# Nanobody substitutions at a glutathione peroxidase interface

The target is glutathione peroxidase from Agaricomycetes.

Target sequence: MQSSSASSSYTTHYQLRLMAVKDLAESTINDNTIAFFSKSWCPYCKAAKALFKEKYPDTQIKIVELDETEGGDDLQSYLADKTGQRSVPNVFINKKHVGGNDKIQALQKQGELIKLINPKA

Starting nanobody, numbered sequentially rather than by an antibody scheme: QVQLQESGGGLVQAGGSLRLSCAASGITSDIYVLAWYRQTPGKQRERIAIIFVDGSTKYVDSVKGRFTISRDDAKNTMYLQMNSLIPEDTAVYYCNLDELLDGEVYDFWGRGTQVTVSS

Folding the sequences together gives this model.
Amino acid sequence: MQSSSASSSYTTHYQLRLMAVKDLAESTINDNTIAFFSKSWCPYCKAAKALFKEKYPDTQIKIVELDETEGGDDLQSYLADKTGQRSVPNVFINKKHVGGNDKIQALQKQGELIKLINPKA
Amino acid sequence: QVQLQESGGGLVQAGGSLRLSCAASGITSDIYVLAWYRQTPGKQRERIAIIFVDGSTKYVDSVKGRFTISRDDAKNTMYLQMNSLIPEDTAVYYCNLDELLDGEVYDFWGRGTQVTVSS
């Protein structure tokens, strides 16, 4: 009984939740120099955050803690569909998908991370 | 592939208690984090409790003092003891495992178990 009758109402609520997830993801990416999708306890997330705090302390960063955000799992799915990466940390710089901690650390070591953050530099 | 199965849900009167279990199989890393999430119809899923490898825990305010998360690594099982239940605790409860492997965190989810608290 509930499966067929509830499907249209459930679909509407599901679509509204997906719109909210998309809006949060896109506003975070578009409105901030660094968009950082994270889990609050994750050591790889903590390492990348520490790098940004030490080397780029004046750069605007927005951190979304997926484990503490309602619908964070749907947001992870949205990011995976958008980028091919479900794992955290999941980092965007100036609207471009960069990747996780190993990518961020490598770019810093190569002197390339500053170029993504400040393309006029 | 990690598989998670919740059990122990059901109907309970307000003020009552339930214990949820989550059995895990296929874990390939020694380092993983376990959590309980819940979801009410029309709302997004929220984390309510998390337990780390060292046994430390965190809870959302709405369940602090009433719910206790625990883990038995020998059995690959996580538990949620739910006391002093109120109708607002009515939800589908999901087991979550985050596996730390090769410099990345991979999340796994159970199918959920319904908890219904009647007044």

All structures and binding effects described here are computed predictions, and none is an experimental measurement.

## The middle and end of CDR3

Does the p.Leu100Tyr + p.Gly103Val variant bind the target less well than the starting design, our first baseline?

Yes, it is predicted to bind far less well. In the binder's CDR3 loop, Leu100 rests against target Trp41 and Pro43, while Gly103 grazes target Tyr44. With both replaced, the complex cannot be modelled reliably. A larger ring at 100 or a branched side chain at 103 might crowd this surface, but the step cannot separate the two.

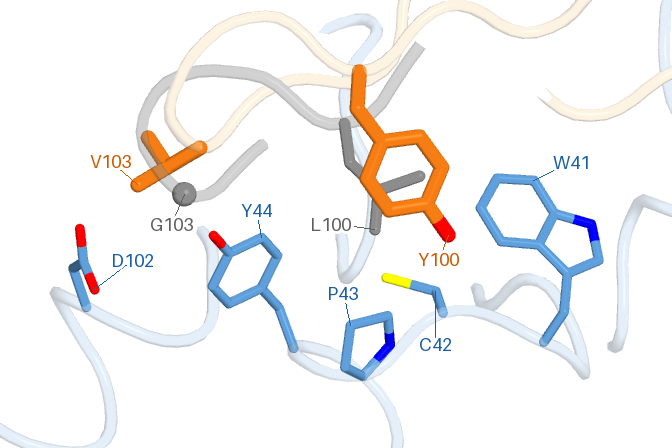
The p.Leu100Tyr + p.Gly103Val substitutions near target Trp41, Pro43 and Tyr44, with old side chains in gray, new ones in orange and target residues in blue. Dashes in these pictures mark polar contacts in a single prediction; some don't hold up in repeat predictions, and the text doesn't count them.

Can you assess whether p.Asp107Pro damages binding to the target?

It does; predicted binding suffers badly. Binder Asp107, toward the end of CDR3, lies against target Arg86 and forms a salt bridge with it. The variant has no dependable placement on the target. Proline removes the negative charge and restricts the backbone, and either effect could matter.

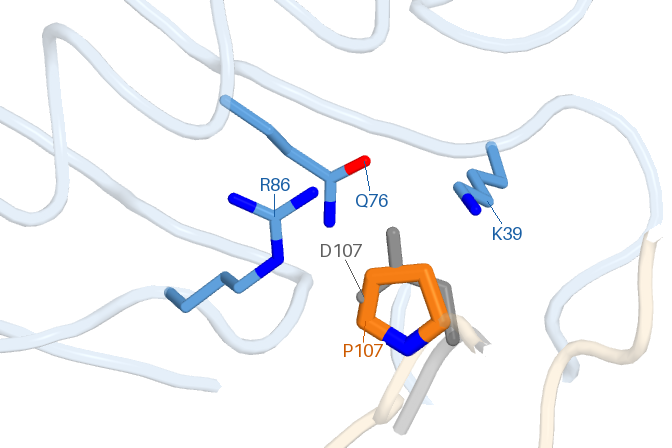
The p.Asp107Pro variant laid onto the earlier design's pose, near target Lys39, Gln76 and Arg86.

How would you evaluate p.Leu100Ile + p.Leu101Thr: better binder, worse binder, or equivalent?

It is a worse binder in the prediction. Binder Ile100 keeps leucine's contacts with target Trp41 and Pro43 and also reaches Tyr44, while neither residue at 101 touches the target consistently. Elsewhere, binder Asp107 gains a hydrogen bond to target Gln76, and Ile50 in CDR2 loses contact with target Trp41. Both new residues branch close to the backbone and might reshape the loop, though the contacts do not clearly explain the loss.

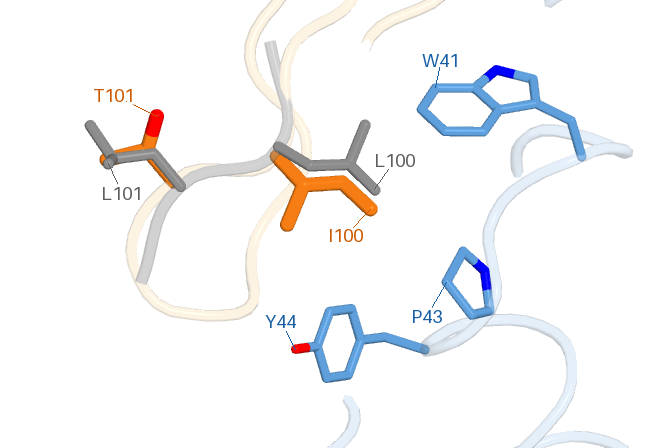
The p.Leu100Ile + p.Leu101Thr substitutions with target Trp41, Pro43 and Tyr44.

Does p.Gly103Pro bring about stronger binding than that of the baseline?

No, modelled binding weakens sharply. Binder Gly103 only brushes target Tyr44, yet proline here leaves the complex without a trustworthy arrangement. With so little contact to lose, the likely problem is the loop itself: proline limits the backbone's angles and cannot donate a backbone hydrogen bond.

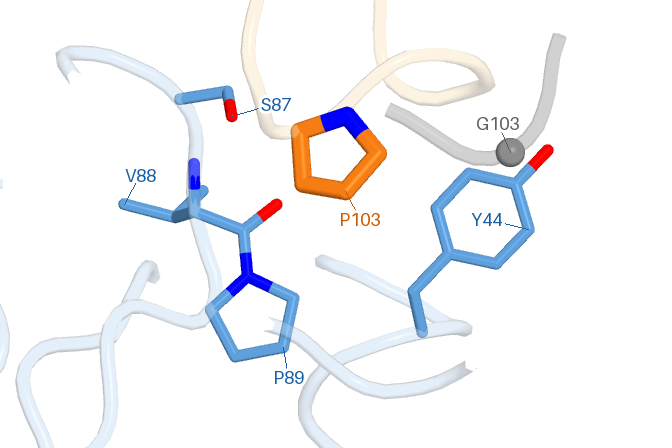
The p.Gly103Pro variant laid onto the earlier design's pose, near target Tyr44, Ser87, Val88 and Pro89.

How does p.Gly103Gln look for binding?

It looks promising: predicted binding improves. Where glycine offered almost nothing, binder Gln103 lies against target Tyr44 and Asp102 and forms a hydrogen bond with target Asn101. A flexible side chain with an amide tip seems well suited to reaching across an aromatic ring to polar partners. The substitution is carried into the new baseline.

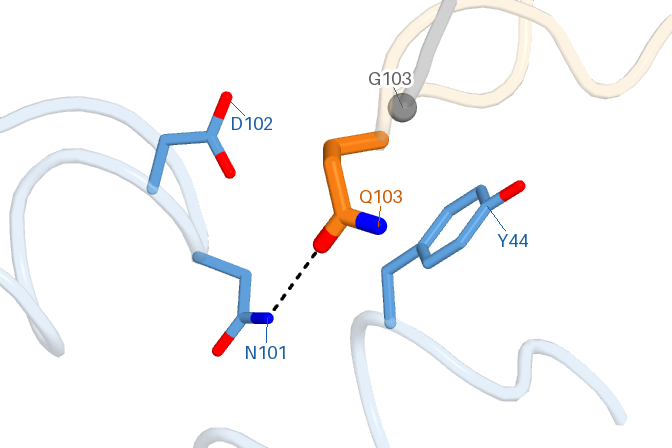
The p.Gly103Gln substitution with target Tyr44, Asn101 and Asp102.

## Around the target's Arg86 and Ser87

In what direction, if any, would p.Tyr106Thr move binding to the target?

In neither; predicted binding stays about where it is. Binder Tyr106 in CDR3 leans on target Ser87, which the smaller threonine hardly reaches. Meanwhile, binder framework residue Gln44 gains a hydrogen bond to the backbone of target Gly71. The ring may contribute little, or the new bond may offset its loss. The baseline keeps tyrosine.

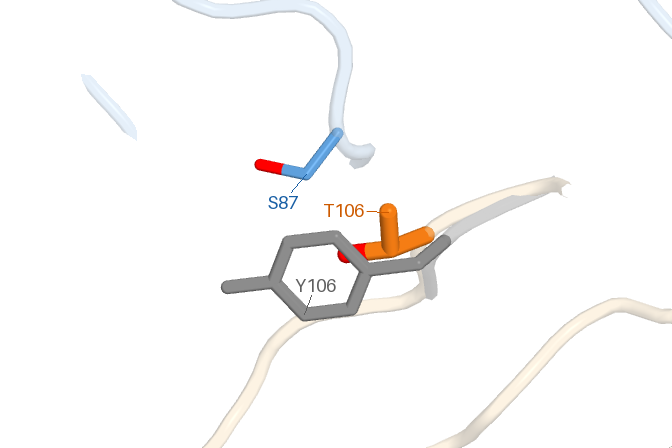
The p.Tyr106Thr substitution beside target Ser87.

Does the p.Asp107Ser variant bind the target less well than the baseline?

Yes, far less well, according to the prediction. The salt bridge and packing with target Arg86 disappear, and binder Ser107 only skims target Lys39 and Gln76. Binder Gln103 also loses contact with target Asp102. Serine does not stiffen the backbone as proline does, so the missing charge becomes the likelier explanation for both results.

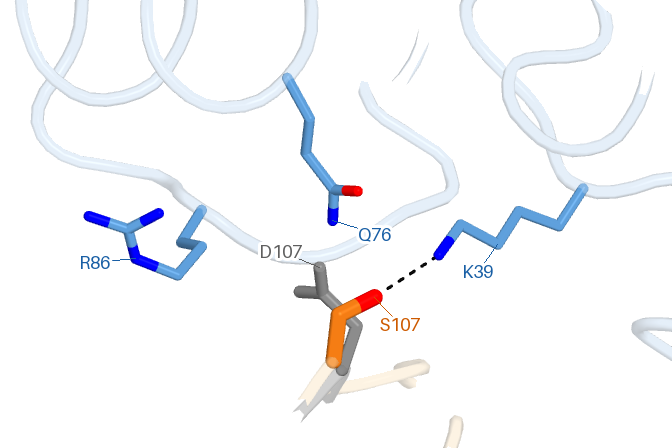
The p.Asp107Ser substitution with target Lys39, Gln76 and Arg86.

Can you assess whether p.Gln103Phe damages binding to the target?

It does; computed binding suffers heavily. Binder Phe103 still rests on target Tyr44 and Asp102, but it cannot make glutamine's hydrogen bond to target Asn101. Along the loop, binder Val105 loses its backbone-to-backbone hydrogen bond with target Val88, and binder Tyr106 comes away from target Ser87. The bulky ring appears to displace the neighbouring stretch of CDR3 while giving up a polar link.

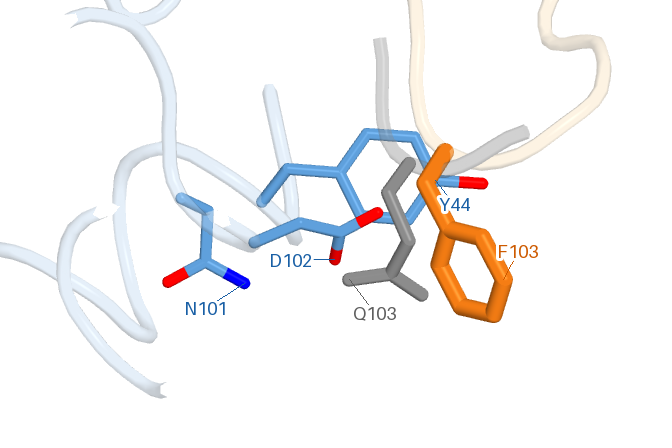
The p.Gln103Phe substitution with target Tyr44, Asn101 and Asp102.

How would you evaluate p.Glu104Gly: better binder, worse binder, or equivalent?

It is predicted to be a worse binder. Binder Glu104 in CDR3 touches target Ser87 and forms a hydrogen bond with it, whereas glycine makes only glancing contact with target Tyr44 and Val88. Binder framework residue Arg45 also stops packing against target Asp73. Losing a hydrogen-bonding side chain probably costs something, and glycine may loosen the loop too.

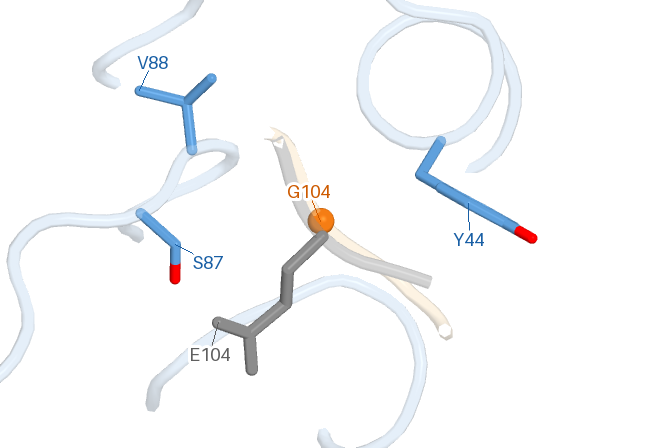
The p.Glu104Gly substitution with target Tyr44, Ser87 and Val88.

## Polar side chains along CDR3

Does p.Asp98Glu bring about stronger binding than that of the baseline?

No, predicted binding weakens greatly. Binder Asp98, at the start of CDR3, sits against target Lys39 and Trp41 and forms a salt bridge with the lysine. Glutamate keeps all of this and adds a hydrogen bond to Trp41, but it brings its negative charge close to target Asp67. Binder Gln103 also stops packing on target Asp102, as does binder Asp107 on target Arg86. Repulsion and a shifted loop plausibly outweigh the new bond, so length matters even when charge is conserved.

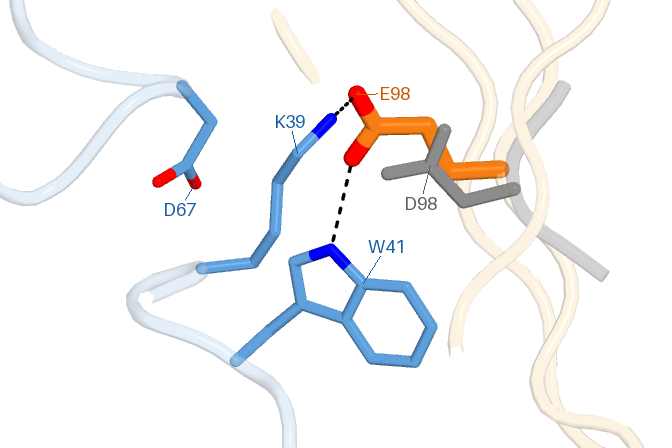
The p.Asp98Glu substitution with target Lys39, Trp41 and Asp67.

How does p.Asp107Tyr look for binding?

It looks poor; predicted binding deteriorates severely. Neutral tyrosine cannot replace the binder's salt bridge to target Arg86, and no reliable model of the complex emerges. The lost charge is again a likely cause, perhaps compounded by the ring's size.

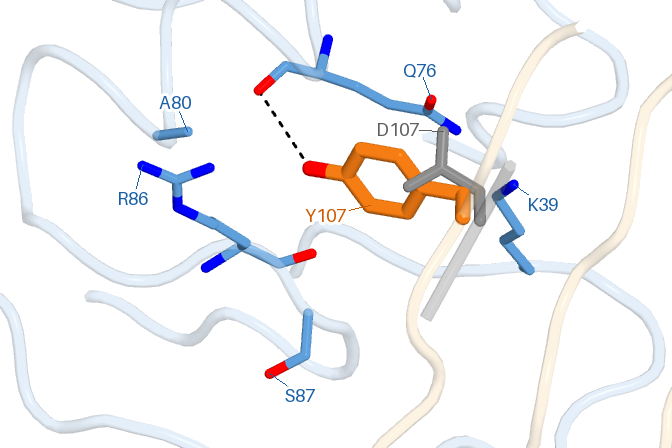
The p.Asp107Tyr substitution with target Lys39, Gln76, Arg86 and Ser87.

In what direction, if any, would p.Glu104Asn move binding to the target?

Upward, in the prediction. Binder Asn104 gives up glutamate's contact with target Ser87 and instead forms hydrogen bonds with target Asp102 and the backbone of target Asn101. Binder Gln103 now packs against Asn101 as well, and binder Gln44 bonds to the backbone of target Gly71. Binder Asp98 loses its packing on target Lys39, though the salt bridge remains.

A neutral amide can donate hydrogen bonds beside an aspartate that would repel glutamate. This may explain why asparagine helps where glycine, which also removes the charge, does not. Asn104 joins Gln103 in the baseline.

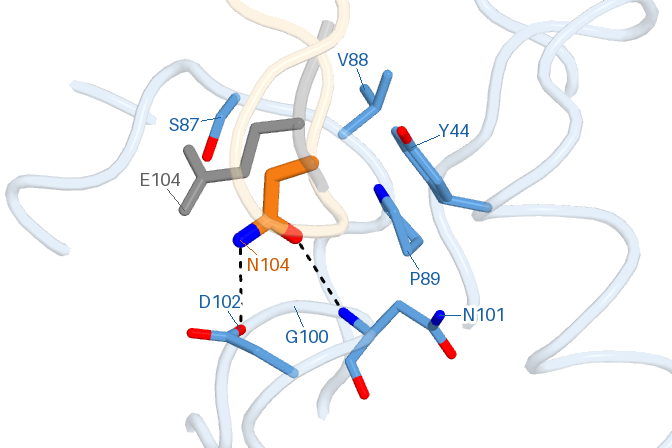
The p.Glu104Asn substitution with target Ser87, Gly100, Asn101 and Asp102.

Does the p.Asp107Gln variant bind the target less well than the baseline?

Yes, it is expected to bind far less well. Binder Gln107 still lies against target Arg86 and adds a hydrogen bond to target Gln76, but the salt bridge is gone. So is the one between binder framework residue Arg47 and target Asp67. Contact with Arg86 seems insufficient without an opposite charge.

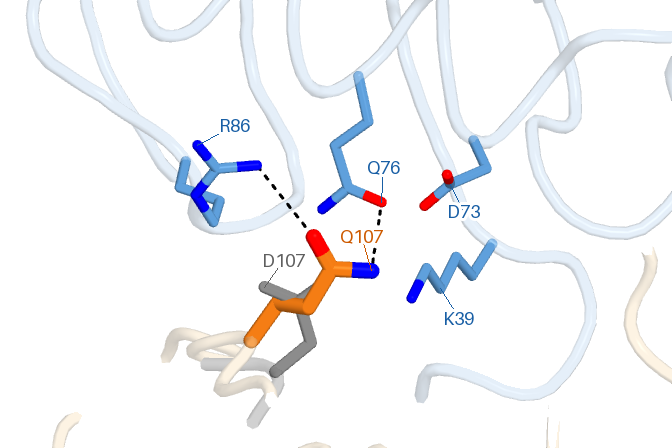
The p.Asp107Gln substitution with target Lys39, Gln76 and Arg86.

## CDR1 and CDR2 alongside CDR3

Can you assess whether p.Ile31Lys + p.Leu101Met damages binding to the target?

It doesn't; predicted binding improves. Binder position 31, in CDR1, has no persistent contact with the target as either isoleucine or lysine. In CDR3, Met101 only grazes target Tyr44, as leucine does in the baseline. The contacts do not explain the gain, and neither substitution can be credited alone. Both are carried forward.

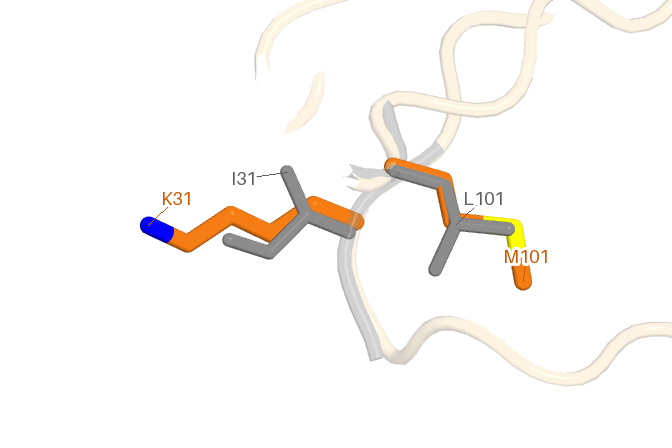
The p.Ile31Lys + p.Leu101Met substitutions, with no target residue close enough to be drawn.

How would you evaluate p.Asn104Ser + p.Asp107His: better binder, worse binder, or equivalent?

It is a much worse binder in the model. Binder Ser104 loses asparagine's hydrogen bonds to target Asn101 and Asp102 and only brushes target Tyr44, Ser87 and Val88. Binder Gln103 stops packing against target Asn101. Binder His107 touches and hydrogen-bonds to target Gln76, and its backbone bonds to target Arg86, but the salt bridge is lost. Both substitutions remove interactions that look useful in earlier steps, and their shares of the loss are unknown.

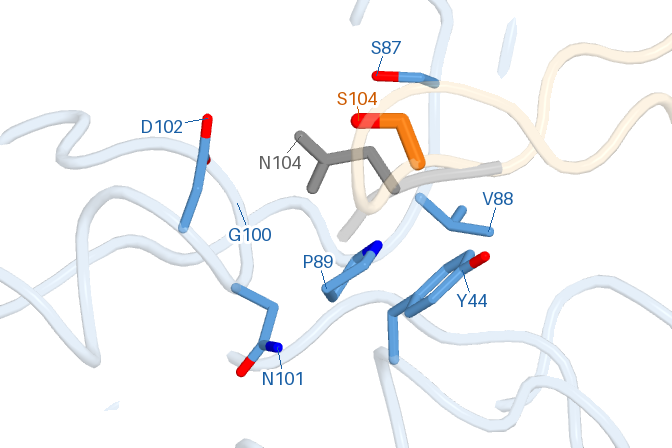
The p.Asn104Ser substitution with target Tyr44, Ser87, Val88, Asn101 and Asp102.

Does p.Phe52Leu + p.Asp107Tyr bring about stronger binding than that of the baseline?

No, predicted binding weakens. In CDR2, binder Leu52 keeps phenylalanine's contact with target Trp41. Binder Tyr107 now settles against target Gln76, Arg86 and Ser87, without a salt bridge, and binder Asp98 regains its packing on target Lys39. The loss is smaller than with p.Asp107Tyr alone, but the baseline has changed since that step, so Leu52 cannot be credited with the difference. The baseline keeps Phe52 and Asp107.

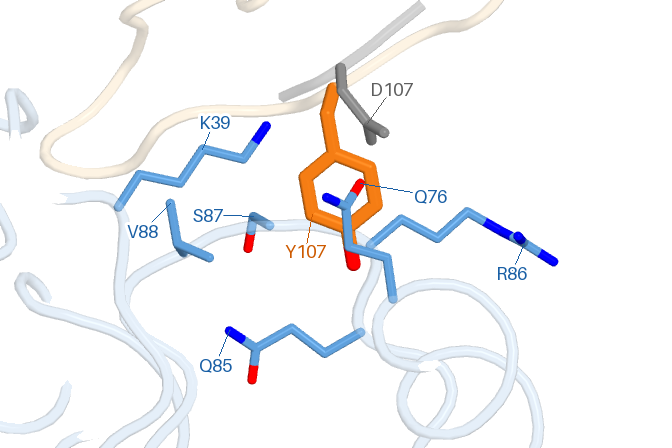
The p.Asp107Tyr substitution with target Lys39, Gln76, Arg86 and Ser87.

## The interface as a whole

The best design carries p.Ile31Lys + p.Leu101Met + p.Gly103Gln + p.Glu104Asn. It is predicted to bind far better than the starting nanobody, and its interface is modelled with confidence.

Its sequence is: QVQLQESGGGLVQAGGSLRLSCAASGITSDKYVLAWYRQTPGKQRERIAIIFVDGSTKYVDSVKGRFTISRDDAKNTMYLQMNSLIPEDTAVYYCNLDELMDQNVYDFWGRGTQVTVSS

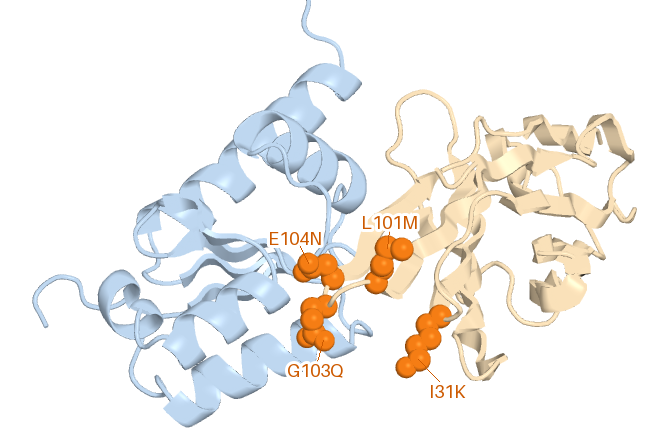
The whole final complex, with the target in pale blue, the binder in pale orange and the side chains that differ from the start as orange spheres.

The predictions favor a mostly hydrophobic cover over target Trp41, supplied by binder Val33, Phe52, Leu100 and Val105. Leu100 extends to target Pro43 and Tyr44, and Val105 touches target Cys42 and pairs its backbone with target Val88. Most of this cover is untested by single substitutions, as are the framework salt bridges from binder Arg45 to target Asp73 and binder Arg47 to target Asp67.

The clearest preference is for aspartates at binder positions 98 and 107, facing target Lys39 and Arg86. Neutral amides are favored opposite target Asn101 and Asp102, with glutamine at binder position 103 and asparagine at 104. Binder position 106 tolerates threonine in place of tyrosine, and Lys31 and Met101 are supported only as a pair.

In this binder, the predictions argue against removing the charge at 107, lengthening the acid at 98, placing proline or phenylalanine at 103, and trimming 104 to glycine. They favor hydrogen bonds that are added while the salt bridges and the fit of CDR3 stay intact.